Designing a minibinder against a MarR-type protein

A tryptophan stands out in the binding site of this target, an HTH marR-type domain-containing protein from Rhodobacterales. It belongs to a nonpolar patch, and the site also includes a run of acidic residues and several arginines.

Target sequence: MSTDNKANEYRLHHALGYQLSLTARLLERRFEDALKTLGLTRITWCILLAVEVEDLLTPSDIAGFVGIDRTATSRALRQMETAGMIARGVGKNDGRTTTVSLTENGRDLQIKAAPMARANAQHWQGKLAPTELDELRRLLAKMRSGEGTALKRL

Starting binder, 78 residues: EVLELFRSLSPRQQRIVLRYYRLYRRLRRRGGSPDSPEIRALRRRFRREARAAGLDPYDLYYLFSYIFSDDRSLDELL

In silico complex, binder last:
Amino acid sequence: MSTDNKANEYRLHHALGYQLSLTARLLERRFEDALKTLGLTRITWCILLAVEVEDLLTPSDIAGFVGIDRTATSRALRQMETAGMIARGVGKNDGRTTTVSLTENGRDLQIKAAPMARANAQHWQGKLAPTELDELRRLLAKMRSGEGTALKRL
Amino acid sequence: EVLELFRSLSPRQQRIVLRYYRLYRRLRRRGGSPDSPEIRALRRRFRREARAAGLDPYDLYYLFSYIFSDDRSLDELL
């Protein structure tokens, strides 16, 4: 392989977008493997957090928090309801809004998943010095600045 | 394990965790539903204060699960 051809092959791998995407996929894959032991995916775990921790009650708000489209959210919610993790209710104000709540089983799954989520975060963050981690967070936030989408507060 | 995490927190973060655990236990002893408006408000206040105190998001999720549940592991700290 020529020096020019090898350099061309590595240009994509040095592209920031590629590096961010690859890193995100690795983090997500590792966490999903742990969540499988509870019958959870990363998406259904995020929905449990949205409802229980973030107090987001409507499918629309949940989809916004998780960062997936509403069709995917609705599919996940139906699967979770069938699995006994959530229940649907009617909104207090107008009686037409569907609200989501956790069942006891859903709360138990959240309790069991929390240490797995923390352990996964520690695995990746432990590769960095605390100052490097703070700088990485700052730089990622800087890159998102001015892009017109704000993250919901945790 | 939750106790080990607690001991690693800053004094400010520890005070926040214990304050909200005590408040939650008090409301539950009075017969309040875990989904009552008062408990929902308590959860929102905890999130705001914990974030303002610099609590890492995954530490927050972990501690939240023990503060706002019927698990009594944190009683050892009272």

All structures here are computed, and every effect on binding is a model's judgment of the predicted interface, not a measurement.

At the start, helix 4 of the binder lies against the target's W45, L49, V53 and the helical stretch from I111 to A121. Arginines on binder helix 3 pair with the target's E52, E54 and D55. Each design makes two mutations in the parent, meaning the best binder so far, and is compared with it. The word "position" always refers to the binder.

1. The first design changes D to K at position 59 and Y to F at position 62, both in helix 4. The old D59 forms a salt bridge with target R118, and Y62 rests on target A114, P115 and R118. Predicted affinity falls. The new F62 keeps those contacts, but K59 has no stable partner. Replacing an attraction to R118 with a like charge is the likelier cause, though the two mutations are not separated.

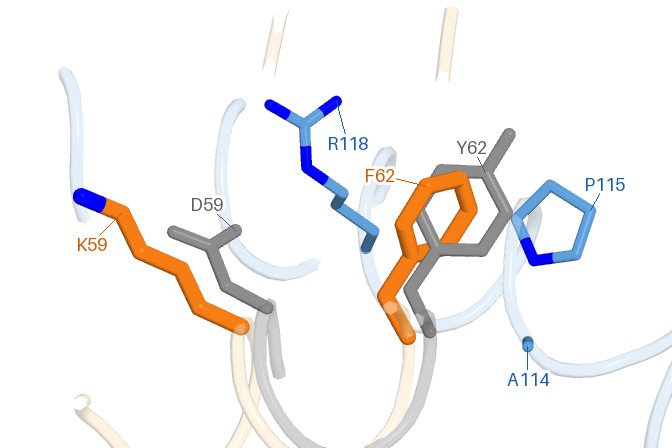
Y to F at position 62 and D to K at position 59, with old side chains gray, new ones orange, and target A114, P115 and R118 blue. Dashes in these pictures mark polar contacts in a single prediction; some don't hold up in repeat predictions, and the text doesn't count them.

2. Next come D to E at position 35, in a loop, and Y to M at position 61, in helix 4. The parent's D35 pairs with target R107, while its Y61 touches target W45, L49, V53 and L154. Predicted affinity holds about level, and the parent stays. Binder E35 keeps the salt bridge but approaches the target's acidic E52, and M61 meets target W45, L49 and A117. A flexible nonpolar chain apparently can stand in for the ring.

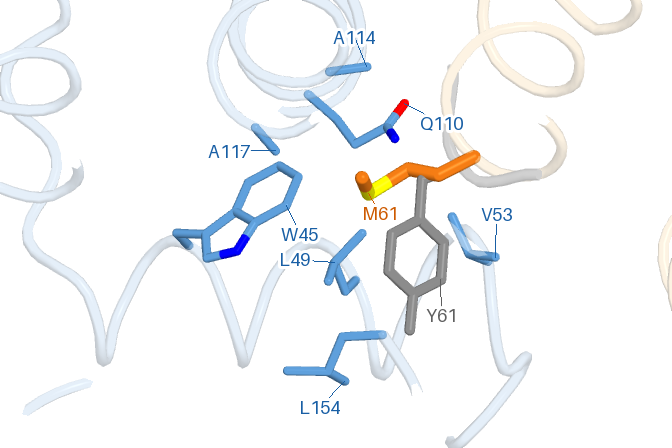
Y to M at position 61, with target W45, L49, V53, A117 and L154.

3. Helix 4 receives F to Y at position 64 and S to A at position 65. The old F64 lies on target E52 and V53, and S65 on target I111. Predicted binding is essentially unchanged, so neither mutation is kept. Both new residues preserve those contacts, and Y64 adds a hydrogen bond to the backbone of target E52. Losses elsewhere, including the salt bridge from binder R47 to target E54, may offset it.

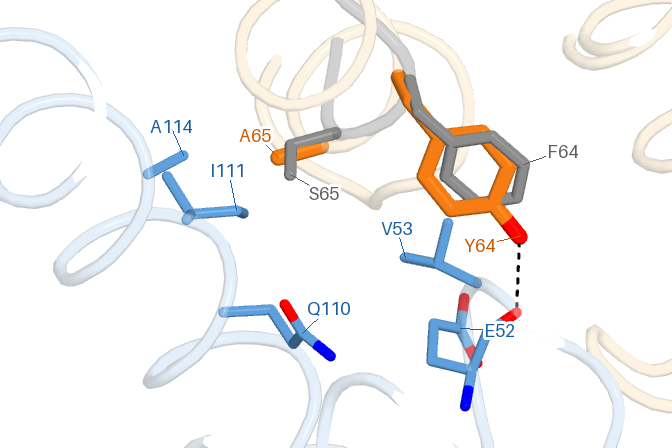
F to Y at position 64 and S to A at position 65, with target E52, V53 and I111.

4. This design has R to K at position 43, in helix 3, and Y to R at position 58, in helix 4. Binder R43 pairs with target E52 near target R107, and Y58 contacts target W45, A117, R118 and A121. The pair is predicted to impair binding. The new K43 retains the salt bridge, whereas R58 loses the ring's packing and sits near the target's positive R137, which probably explains the setback.

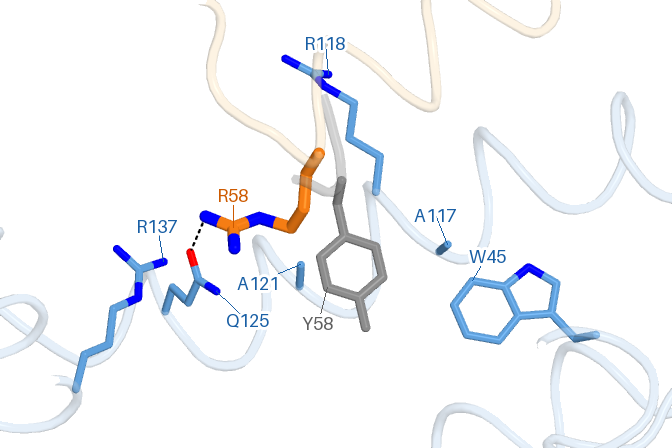
Y to R at position 58, with target W45, A117, R118, A121 and R137.

5. Two rings change: Y to F at position 61 and F to H at position 64. In the parent, the first covers target W45, L49, V53 and L154, the second target E52 and V53. Predicted affinity falls. Binder F61 retains only L49 and V53, while H64 keeps the same neighbors. Since design 2 tolerates losing Y61, the more polar ring at position 64 is a reasonable suspect.

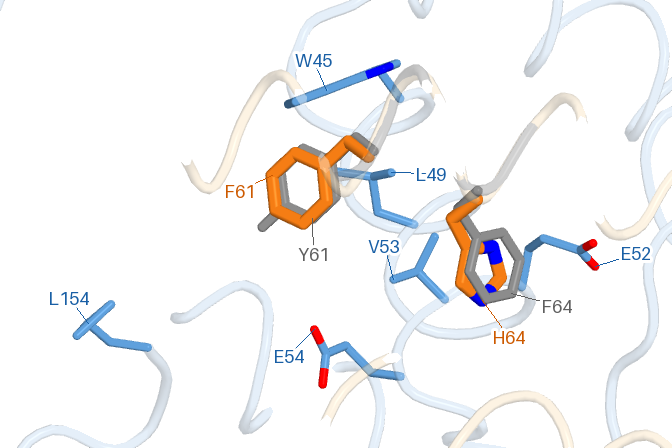
Y to F at position 61 and F to H at position 64, with target W45, L49, E52, V53 and L154.

6. Here S to A at position 65 comes with E to P at position 76. The old S65 touches target I111, and E76, in a loop, has no lasting target contact. Predicted affinity rises, and this design becomes the parent. Its A65 still touches I111, and P76 stays off the interface, so the contacts explain little. Alanine may favor the helix, or proline may stiffen the loop.

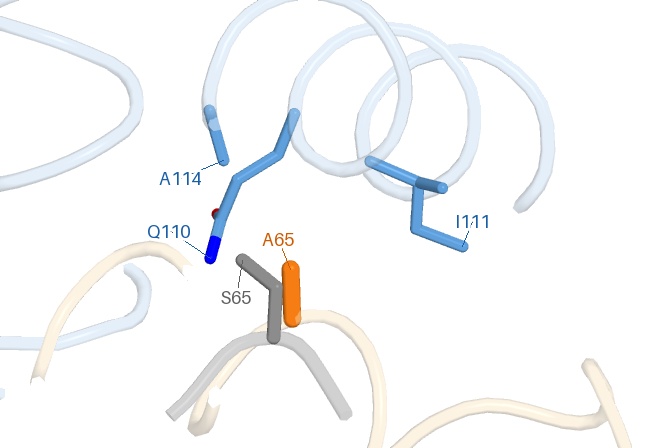
S to A at position 65, with target Q110, I111 and A114.

7. The mutations are R to K at position 40, in helix 3, and D to L at position 59. Binder R40 pairs with target D55 and leans on target L57, while D59 pairs with target R118. Together they are predicted to impair binding. The new K40 only grazes D55, and L59 scarcely reaches R118. Losing these salt bridges is the likely cost.

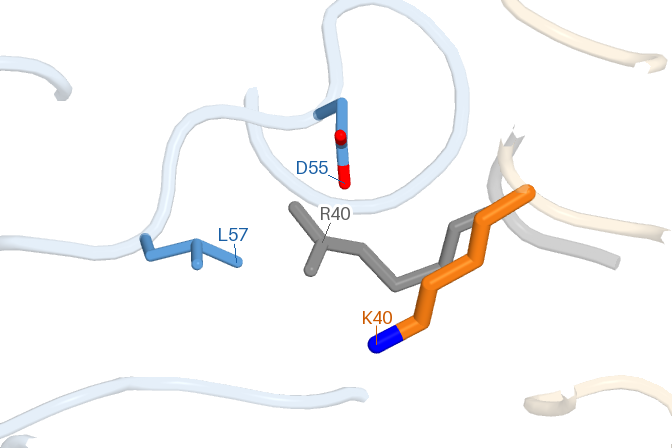
R to K at position 40, with target D55 and L57.

8. Helix 3 takes R to E at position 40 and R to H at position 43. These arginines form salt bridges with target D55 and E52, respectively. Predicted affinity falls sharply. The binder cannot be placed reliably, so its new contacts are unknown. Plausibly, removing positive charges and adding a negative one spoils the match to the target's acidic run.

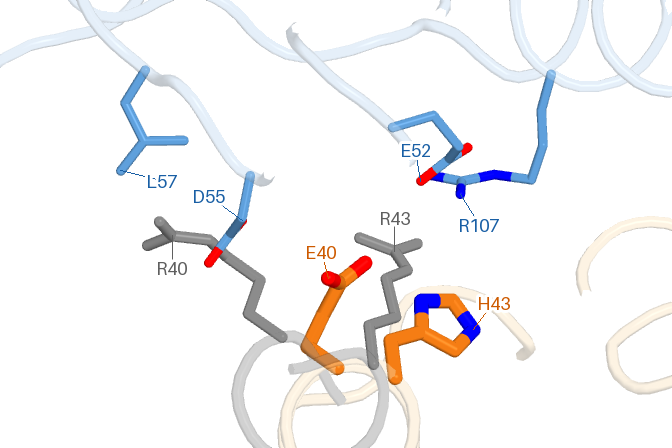
R to H at position 43 and R to E at position 40, with target E52, D55, L57 and R107.

9. This design combines R to N at position 40 with R to F at position 47, also in helix 3. The parent's R40 engages target D55 and L57. Its R47 lies against target V53 and E54, bonding to the backbone of the first and pairing with the charge of the second. A large fall in affinity is predicted. The binding geometry is again uncertain, perhaps because neither neutral replacement can form a salt bridge.

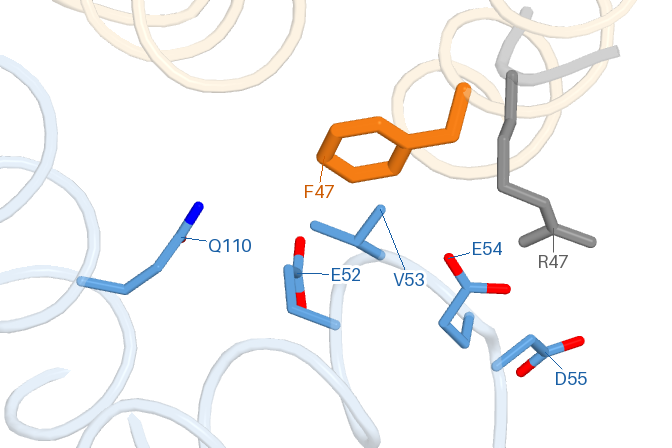
R to F at position 47, with target E52, V53, E54 and D55.

10. Now L to W at position 5, in helix 1, joins A to M at position 65. The old L5 touches target R118, and A65 touches target I111. The combination is predicted to impair binding severely. Binder W5 stays on R118, M65 shifts to target Q110 and A114, and binder R40 loses its salt bridge to target D55. Extra bulk at either position may push the binder out of register.

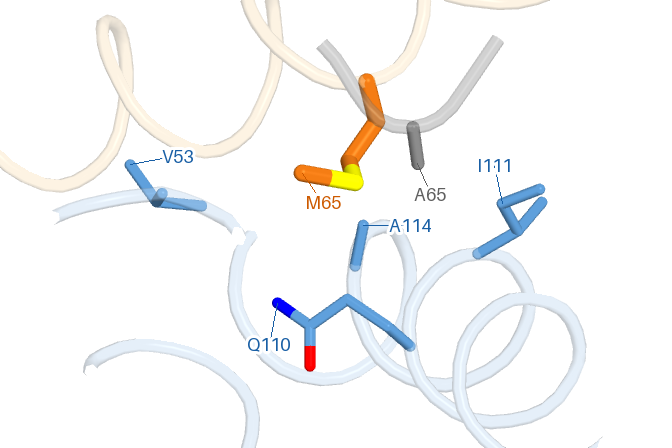
A to M at position 65, with target Q110, I111 and A114.

11. The next pair is R to E at position 12, in helix 2, and R to K at position 43. Binder R12 has no consistent target contact, and R43 pairs with target E52 close to target R107. These mutations are predicted to improve binding, and both carry forward. The new K43 keeps the salt bridge without crowding R107, while E12 remains off the interface. Lysine may fit this spot better, although an indirect effect from position 12 is also possible.

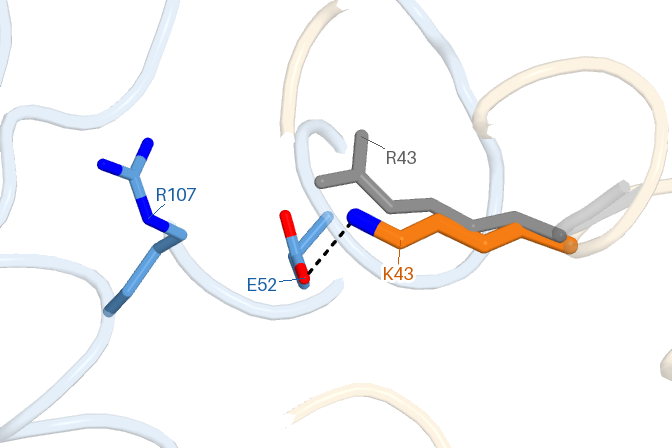
R to K at position 43, with target E52 and R107.

12. Consider R to L at position 47 with F to S at position 64. The parent's R47 holds target V53 and E54, and its F64 covers target E52 and V53. Predicted affinity falls steeply. Binder L47 merely brushes V53 and E54, and S64 hardly meets V53. Both shorter side chains probably leave this stretch of the target poorly held.

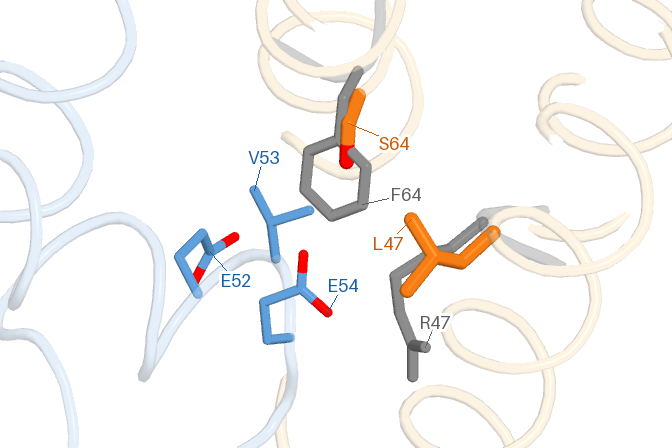
R to L at position 47 and F to S at position 64, with target E52, V53 and E54.

13. This design makes D to E at position 56, in the loop before helix 4, and Y to A at position 66, within that helix. The old D56 pairs with target R137, while Y66 has no regular target partner. Predicted affinity rises, giving a new parent. Its E56 makes the same salt bridge and A66 gains no contact, so the contacts do not reveal why. The longer acid may reach R137 more comfortably.

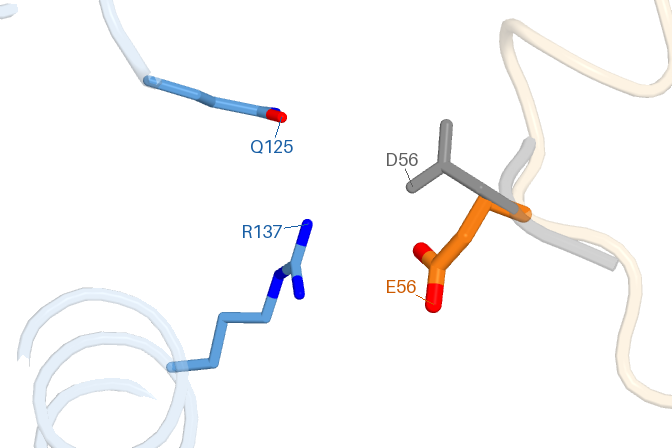
D to E at position 56, with target Q125 and R137.

14. Here the changes are R to Q at position 44, in helix 3, and Y to L at position 61. Binder R44 pairs with target D55. Binder Y61 touches target W45, L49, V53 and L154, also bonding to the backbone of L154. Little change in affinity is predicted, and the parent is retained. The new Q44 hydrogen-bonds to D55, and L61 keeps L49 and V53. These reduced interactions appear to suffice.

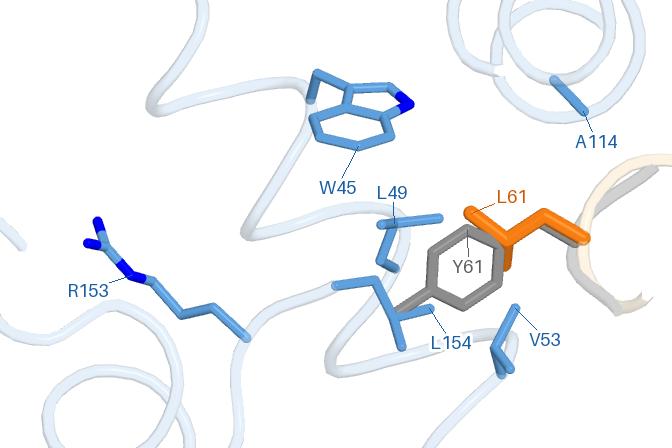
Y to L at position 61, with target W45, L49, V53 and L154.

15. A reversal, K to R at position 43, accompanies Y to W at position 62. The parent's K43 pairs with target E52, and its Y62 rests on target P115 and R118. Predicted affinity falls. Binder R43 keeps the salt bridge, and W62 adds target A114, so lost contacts are not the explanation. A preference for lysine at position 43 would agree with design 11, but no repulsion from target R107 appears here, and the larger ring could be responsible.

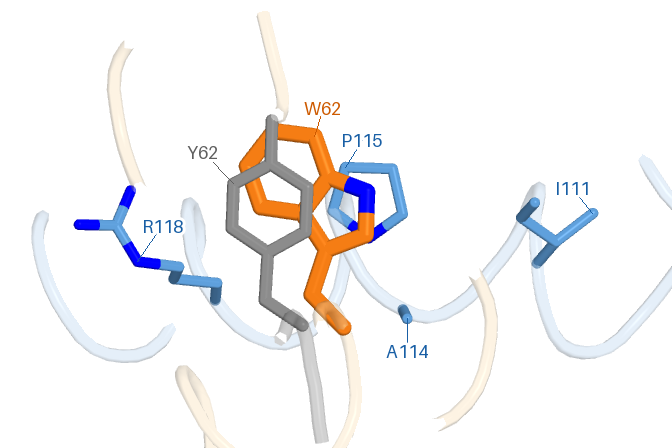
Y to W at position 62, with target A114, P115 and R118.

16. Next are K to Q at position 43 and E to D at position 56. The old residues form salt bridges with target E52 and R137, respectively. The mutations are predicted to impair binding. Binder Q43 makes only glancing contact with E52, and D56 no longer holds R137. Although binder R40 now reaches E52, that seemingly fails to make up for the lost pairs.

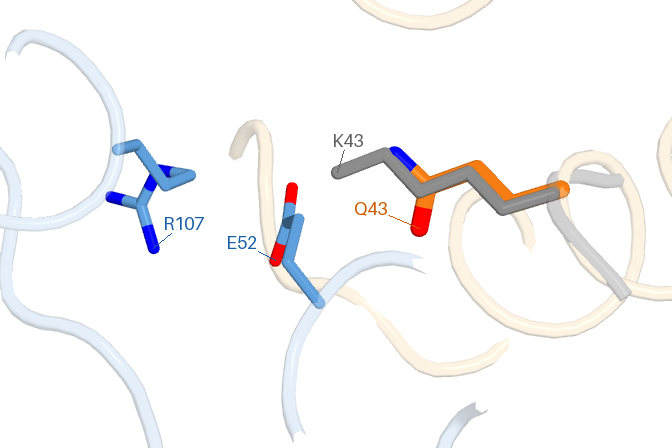
K to Q at position 43, with target E52 and R107.

17. This design pairs L to W at position 5 with F to V at position 64. Binder L5 sits against target R118, and F64 against target E52 and V53. Predicted affinity falls a long way, and no trustworthy arrangement of the complex emerges. Valine is short and a poor helix former, which may matter, but W5 also appears in design 10 and could share the blame.

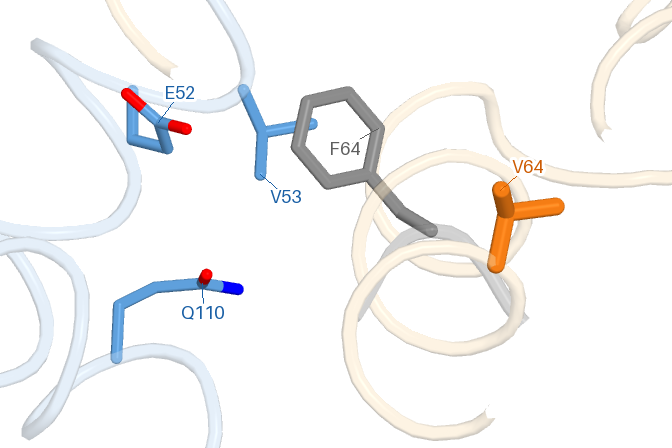
F to V at position 64, overlaid on the parent's pose, with target E52, V53 and Q110.

18. The mutations here are D to L at position 35 and F to R at position 64. The parent's D35 pairs with target R107, and its F64 lies over target E52 and V53. They are predicted to impair binding. Binder L35 touches target T103, E104 and R107, while R64 keeps the ring's neighbors and adds a salt bridge and a backbone hydrogen bond to E52. These gains presumably do not repay the loss of the ring, the charge pair with R107, or both.

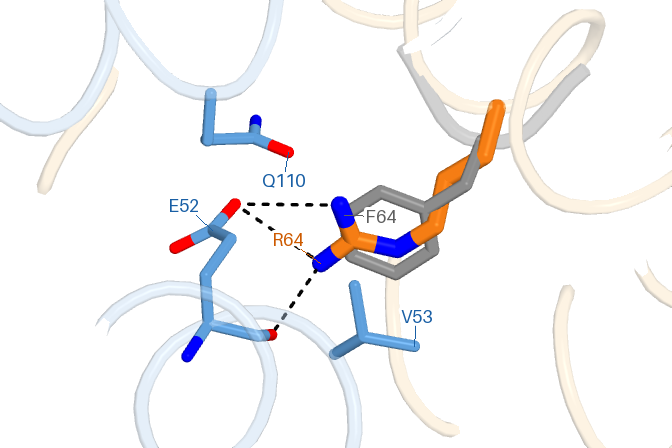
F to R at position 64, with target E52, V53 and Q110.

The best design overall is design 13, with predicted binding far better than the start. It carries R to E at position 12, R to K at 43, D to E at 56, S to A at 65, Y to A at 66 and E to P at 76.

Final sequence: EVLELFRSLSPEQQRIVLRYYRLYRRLRRRGGSPDSPEIRALKRRFRREARAAGLEPYDLYYLFAAIFSDDRSLDPLL

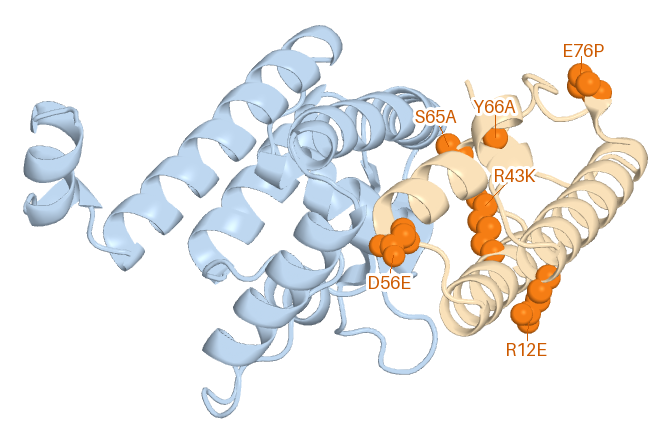
The final complex, with the target pale blue, the binder pale orange and side chains that differ from the start as orange spheres.

What does this target want from a binder? Because mutations come in pairs, preferences at single positions remain inferences. The predictions favor a positive face on helix 3: R40 and R44 toward target D55, K43 toward target E52, R47 on target V53 and E54, and R51 toward target E54. Glutamine is tolerated at position 44, but every design removing the positive charge at position 40, 43 or 47 lowers predicted affinity. Acids at positions 35, 56 and 59 answer the target's R107, R137 and R118, with glutamate apparently preferred at 56.

On helix 4, the predictions favor Y58 against target W45 and A117, Y62 against target P115 and R118, and phenylalanine, or possibly tyrosine, at position 64 over target E52 and V53. Position 61 accepts tyrosine, methionine or leucine on the nonpolar patch, and a small alanine at position 65 suits target I111. The changes to avoid are positive charge at position 58 or 59, small or strongly polar residues at position 64, and added bulk at position 5 or 65.